# Nanobody contacts on holo-[acyl-carrier-protein] synthase

The target is a betaproteobacterial holo-[acyl-carrier-protein] synthase, the enzyme that attaches phosphopantetheine to acyl carrier protein. The site spans several strands, a neighbouring helix and loop, and the C-terminal tail.

Target sequence: MIYGVGTDIIQIARVQGVMERTNGRFAEKVLGPDELAKYHARKARSEKRGLAFLSTRFAAKEAFSKAIGLGMRWPMTWRAMELMNLPSGEPTPICHGELAAWLAERGLSVRVSVSDEHDFAVAFAIAERAGGAASQPTAL

The binder is a 116-residue nanobody, starting from: EVQLVESGGGQVETGGSLRLSCQASGSVDSVQQMAWFRQRPGKEREFVATIYIAFNHPTYGSSVKGRFTISRDNAKSTVYLQMNSLKPEDTAVYYCYALGRGSQSWGQGTQVTVSS

A model of the two together, with the target as the first chain:
């Protein structure tokens, strides 16, 4: 059952502007540790690749936050979700701490798709409430 | 559909250790995440730990962080919960949980009792 949907689009130039104004610290505020490592690897190949990666993850976290119905309110924070890739290339959200607990308690799973083209990054997220035996081990 | 069987529960003294196992069978390739929950006497079921299968990435509840370790043996389709430095408040029924795309499964639970 679809629980919620979210989308976000961002101009990459706006992300670049924030990075310049924050002397690069914006990436550390938005990205979790594993994402930050990938960001630095991408940036080492080119500044453009690093910026595109950061922009897709920023949009992904916004879209994700909307799909779960919280926005950026606790337990949803920028670093509480990391968008990682399966070997297939499929992006998959990895959630930490109280956000992971909050989602698991509700049987929620979220799919995220990201894309960047020229000047924009876009993300789309669908949160699903899982079916199956969730309704039961304990009826009294 | 995925079936989950927990084992390894029992009685142990405060400060002791136990290792829980959860073996998954059936459509195990569909499982993206496995977790442990527990239900303490008179309390609601609470999150203990989870592991994301594709990334072998563990996450813990605050009350168990640093004392419990979740791990996985892919060849055996089994997830473990190593519980160290056990306290009486860890006394609960521990449930294994599996989440796949659009479906979830719960085990029947295994009792852990920590005596003082």

Numbering is sequential along each chain, not by an antibody scheme. All structures and binding effects here are predictions, and none has been measured. Each mutant is built on and compared with the best design so far, called the reference.

## CDR3 and CDR2 at the tail and strands

The first mutant is Ser103Tyr, in CDR3, where the serine only grazes target Ala130 and Gly131. Once this edit is made, the predicted interaction stays about as strong as in the reference, which is kept. The tyrosine merely brushes target Ala130. In the framework, binder Arg45 gains a hydrogen bond to the target's Pro137 backbone, while binder Trp106 loses target Ala134. The ring seems to find little to pack against.

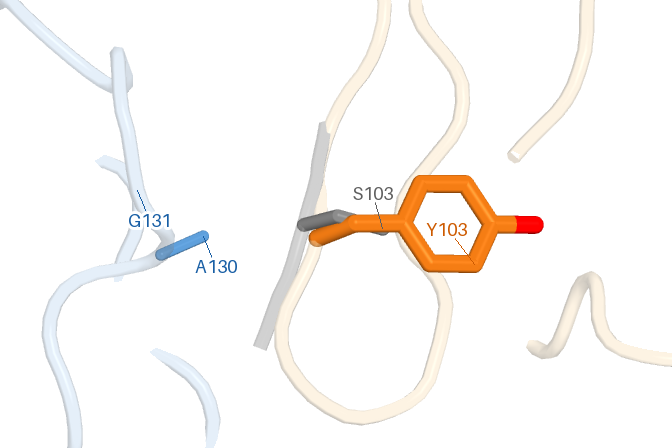
Ser103Tyr near target Ala130 and Gly131, with the old side chain gray, the new one orange and target residues blue. Throughout, dashed lines are the polar contacts of just the one model drawn; only those that persist from model to model count as bonds in the text.

Thr59Phe/Gly102Asn changes both loops. In CDR2, Thr59 rests against target His96, and in CDR3, Gly102 makes a backbone-to-backbone hydrogen bond with target Gly131. Following these edits, the binder is expected to bind far less tightly. No reliable pose emerges. Either larger side chain might crowd its surroundings, but the pair cannot tell us which.

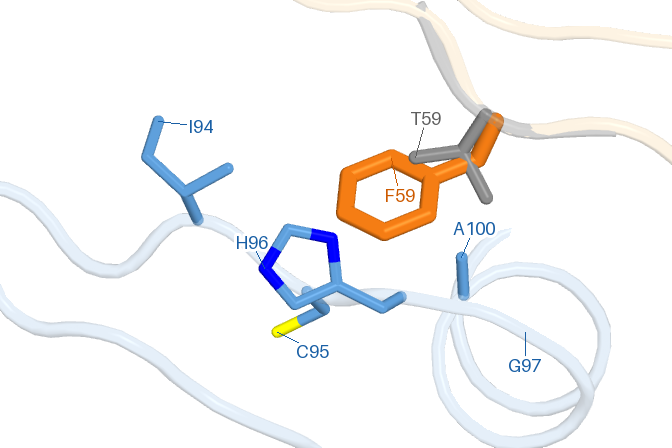
Thr59Phe, laid onto the reference pose, with target Ile94, His96, Gly97 and Ala100.

Tyr52Ile replaces a CDR2 tyrosine that packs against target Ile94 and hydrogen-bonds to the backbone of Cys95. Following this edit, the modelled complex shows severely impaired binding, and its pose is uncertain. Isoleucine is hydrophobic, but it lacks the flat ring, the reach and the hydroxyl, any of which may matter against this strand.

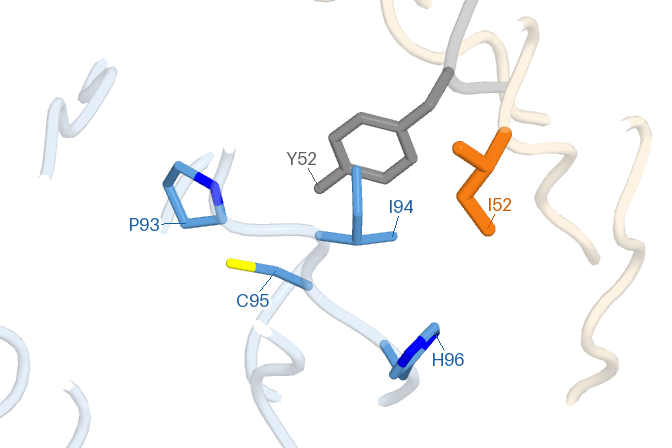
Tyr52Ile beside target Pro93, Ile94, Cys95 and His96.

Gly102Leu puts a side chain on the glycine bonded to target Gly131. Once it is made, the predicted interaction is weakened. The backbone hydrogen bond survives, so the contacts do not explain the loss. Perhaps the loop prefers glycine's conformational freedom.

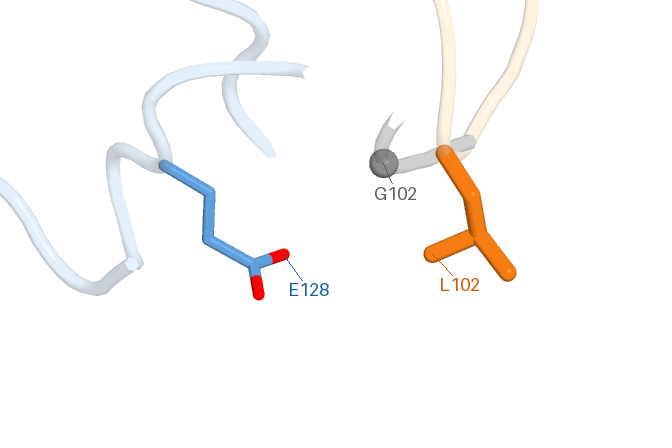
Gly102Leu near target Glu128.

## CDR2 around target Ile94 and His96

In Ile53Leu/His57Ser, binder Ile53 has no lasting target contact, while His57 packs against target Ile94 and His96 and hydrogen-bonds to the latter. Following these edits, the binder is predicted to bind more tightly, and this mutant becomes the reference.

Ser57 keeps the hydrogen bond without the packing, Leu53 still makes no consistent contact, and binder Trp106 now lies against target Pro137. A small polar residue may let CDR2 settle more comfortably beside target His96, although Leu53 could equally be helping to shape the loop.

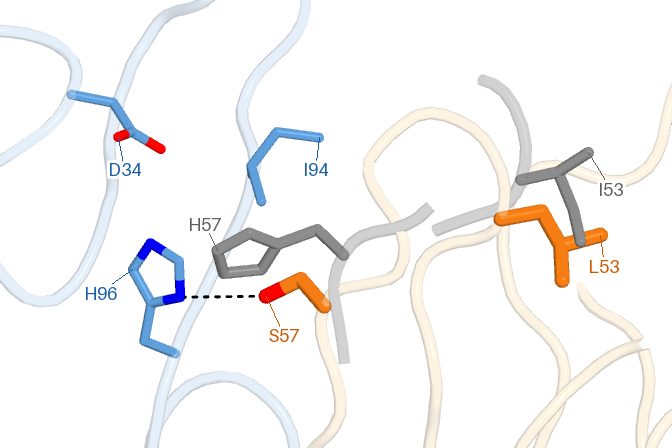
His57Ser and Ile53Leu with target Asp34, Ile94 and His96.

Next is Tyr52Asp. In the new reference, this tyrosine packs against target Ile94 and Cys95. Following the edit, the complex shows greatly impaired binding in the model, with no dependable pose. A short carboxylate probably cannot cover this nonpolar patch, and would be costly to bury there.

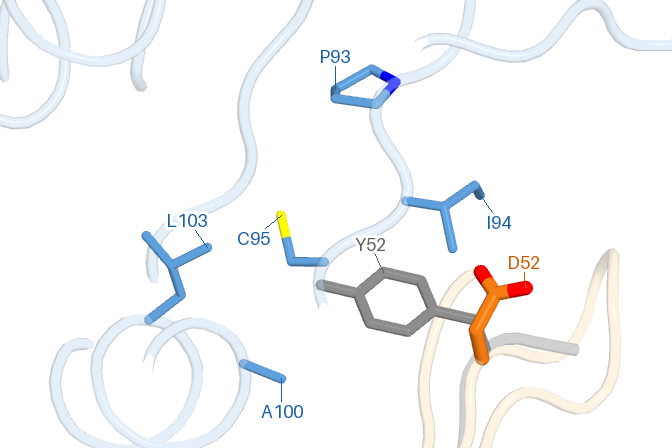
Tyr52Asp with target Ile94, Cys95, Ala100 and Leu103.

Tyr52Leu/Ser103Gly swaps the same ring for an aliphatic chain and removes the serine that skims target Ala130 and Gly131. Once both edits are made, the predicted interaction is badly undermined, and the binder cannot be placed with confidence. The earlier substitutions make the missing tyrosine the likelier cause, though a glycine at 103 could also loosen CDR3.

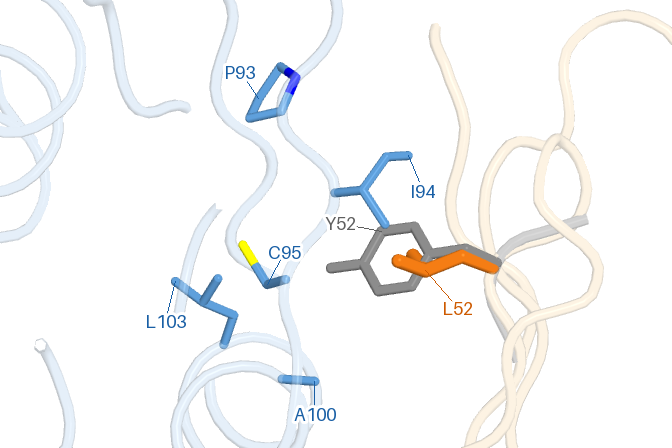
Tyr52Leu, laid onto the reference pose, with target Ile94, Cys95, Ala100 and Leu103.

## The charged patch and the strand face

Arg101Lys/Gly102Leu alters adjacent CDR3 residues. Binder Arg101 forms a salt bridge with target Glu90 and packs against target Arg111 despite their like charges, while Gly102 bonds to target Gly131. Following these edits, the binder is expected to bind much less tightly.

Lys101 keeps the salt bridge and adds a backbone hydrogen bond to target Ser109, but no longer packs on Arg111. Leu102 retains its backbone bond. Binder Thr59 picks up target His96, while binder Phe47 and Leu99 lose target Glu105 and Ser109, respectively. Arginine's flat guanidinium may stack in a way lysine cannot. However, Gly102Leu was already unfavorable on the earlier reference, so the lysine's share is uncertain.

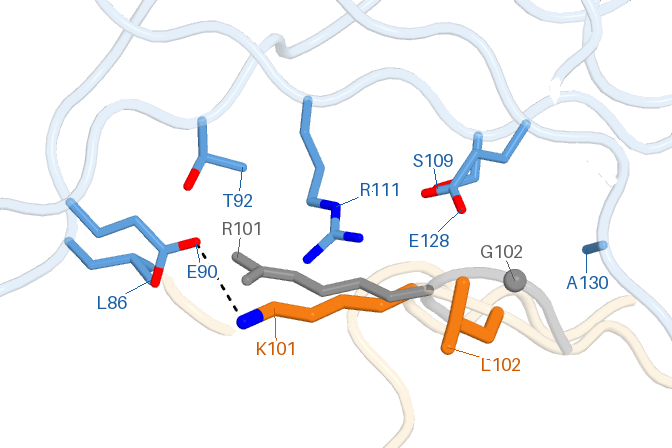
Arg101Lys and Gly102Leu with target Glu90, Ser109, Arg111 and Glu128.

Tyr52Arg offers a long, positive side chain in place of the ring on target Ile94 and Cys95. Following this edit, the computed complex shows sharply impaired binding, without a trustworthy pose. With aliphatic, acidic and basic replacements all faring alike, the likely requirement is tyrosine's particular shape and chemistry.

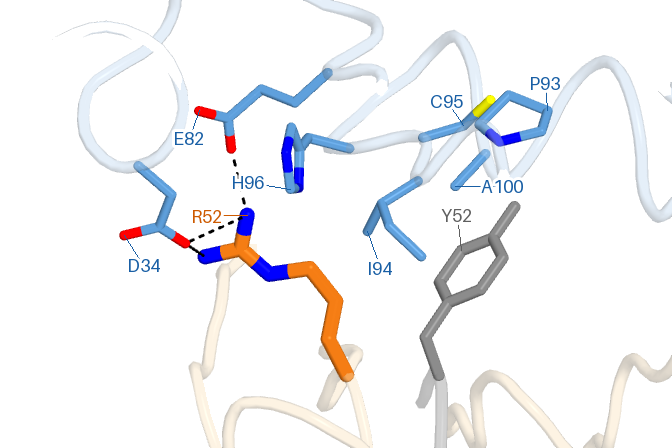
Tyr52Arg with target Glu82, Ile94, Cys95 and His96.

In Phe55Pro/Gly102Ser, the CDR2 phenylalanine covers target Met84, Leu86 and Ile94, and the glycine again supplies the bond to target Gly131. Once these edits are made, the modelled interaction is greatly weakened. Pro55 reaches only Ile94, while Ser102 keeps the backbone bond. Uncovering the hydrophobic patch is a plausible cause, but proline also restricts the backbone, and the serine may carry its own cost.

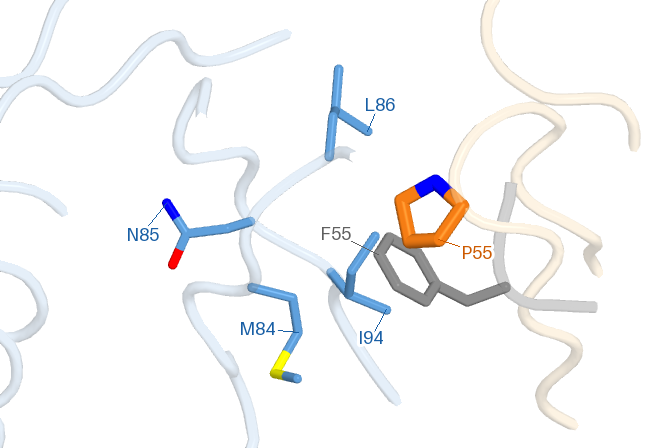
Phe55Pro with target Met84, Asn85, Leu86 and Ile94.

## CDR3 beside target Ser109

Tyr97Ile/Gly100Arg changes two lightly engaged residues. Binder Tyr97 just brushes target Ala104 and Gly107, and binder Gly100 grazes target Ser109. Following these edits, the binder is predicted to bind far less tightly. Ile97 has no stable contact, Arg100 still only grazes Ser109, and binder Leu99 loses its packing there. So little direct contact changes that an altered CDR3 shape seems possible, with neither edit singled out.

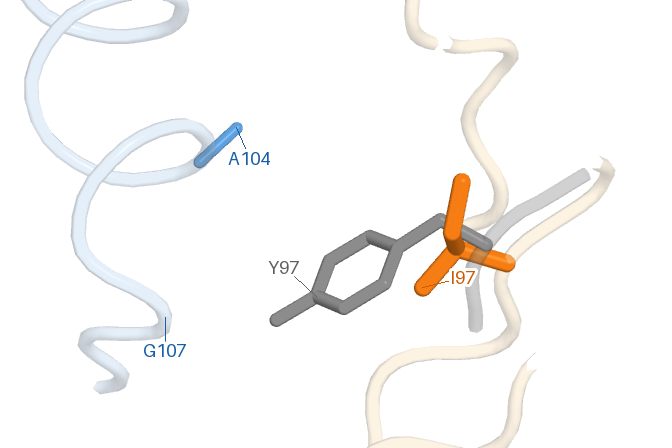
Tyr97Ile near target Ala104 and Gly107.

Gly102Lys puts a flexible, charged chain on the residue bonded to target Gly131. Following this edit, the complex shows impaired binding in the prediction. The backbone bond persists, but binder Phe47 loses target Glu105 and binder Leu99 loses target Ser109. Binder Thr59 trades its hydrogen bond to target Gly97 for packing on His96. Leucine and lysine are both unfavorable at 102, which suggests that the problem is giving up glycine.

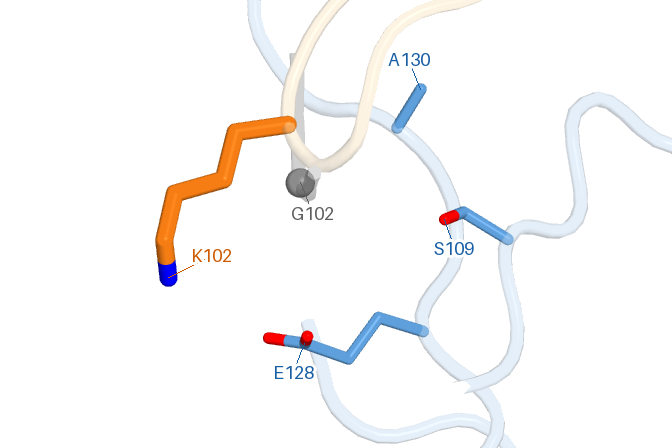
Gly102Lys with target Ser109, Glu128 and Ala130.

## CDR2 along the target's His96 loop

Thr59Gln lengthens a residue that packs against target Gly97 and hydrogen-bonds to its backbone. Once the edit is made, the predicted interaction is weakened. Yet Gln59 keeps that bond, adds one to target His96, and packs on target His96 and Ala100. These contacts do not account for the result. Ordering a longer, more flexible side chain may cost more than it returns.

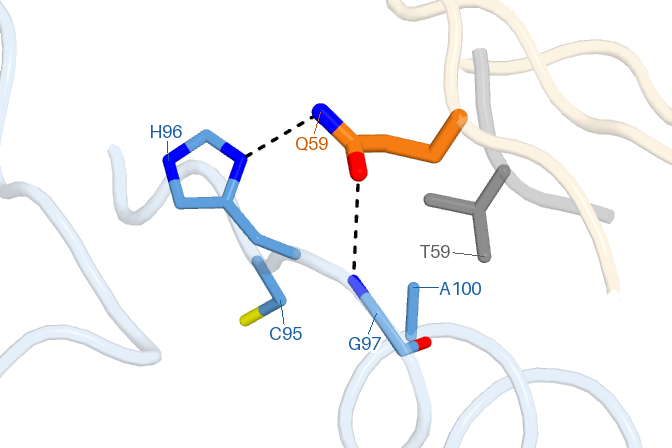
Thr59Gln with target Cys95, His96, Gly97 and Ala100.

Ser57Pro replaces the serine that hydrogen-bonds to target His96. Following this edit, the binder is expected to bind much less tightly, and no convincing pose is found. Histidine and serine can both make that bond. Proline has neither a polar side chain nor a backbone NH, and it may also distort CDR2.

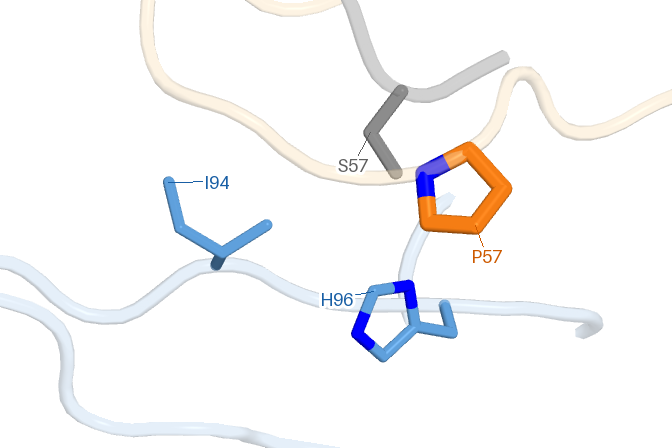
Ser57Pro, laid onto the reference pose, with target Ile94 and His96.

Asn56Gly removes a CDR2 side chain that has no persistent target contact. Following this edit, the modelled complex shows greatly improved binding, and the mutant becomes the reference.

Gly56 makes no steady contact either, and the gains appear elsewhere. Binder Gln32, in CDR1, hydrogen-bonds to the backbone of target Val110, binder Thr50 packs on target Ala100, and the backbone of binder Arg101 bonds to target Ser109. Glycine may allow an easier turn between Phe55 and Ser57, letting the whole nanobody seat better.

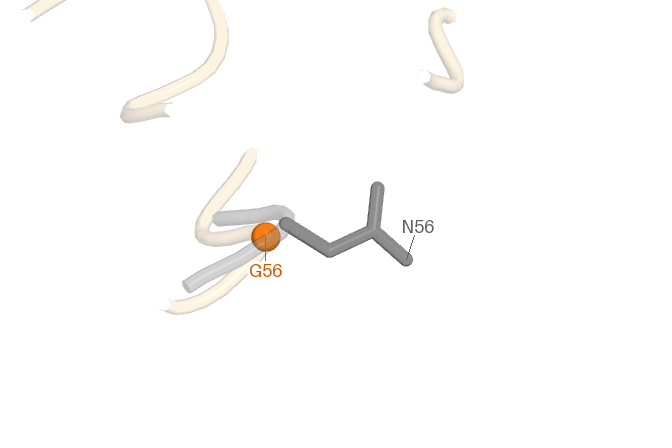
Asn56Gly, with no target residue close enough to be drawn.

## The whole interface

The best design overall is Ile53Leu/Asn56Gly/His57Ser. It is predicted to bind far better than the starting nanobody, and its interface is modelled with confidence.

Final sequence: EVQLVESGGGQVETGGSLRLSCQASGSVDSVQQMAWFRQRPGKEREFVATIYLAFGSPTYGSSVKGRFTISRDNAKSTVYLQMNSLKPEDTAVYYCYALGRGSQSWGQGTQVTVSS

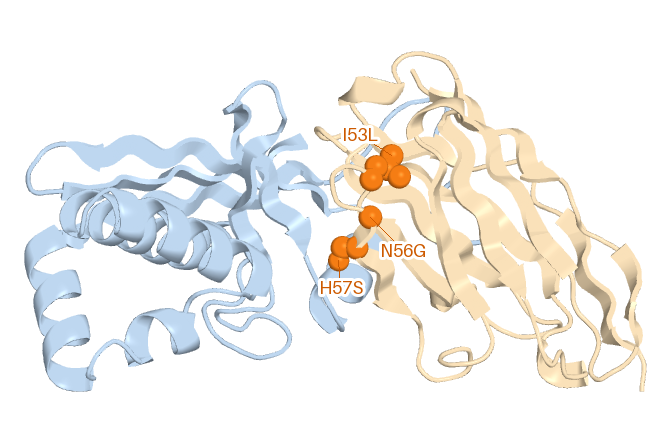
The final complex, with the target pale blue, the binder pale orange and side chains that differ from the start as orange spheres.

In CDR2, the predictions favor aromatic cover for the target's strands, with Tyr52 on target Ile94 and Cys95 and Phe55 on target Met84 and Ile94. They also favor glycine at 56 and compact polar residues at 57 and 59, where serine bonds to target His96 and threonine to target Gly97. Leu53 accompanies these, though its own contribution is unknown.

In CDR3, they favor keeping Arg101 opposite target Glu90, and glycine at 102, whose backbone bonds to target Ser109 in the final model. Framework Phe37 and Phe47 cover the target helix, while binder Gln104 and Trp106 meet the tail, although none of these four was varied.

The models argue against aliphatic or charged replacements for Tyr52, proline at 57, a longer side chain at 59 and bulk at 102. Proline at 55 and the Tyr97Ile/Gly100Arg combination also look unfavorable, but that evidence comes only from paired edits.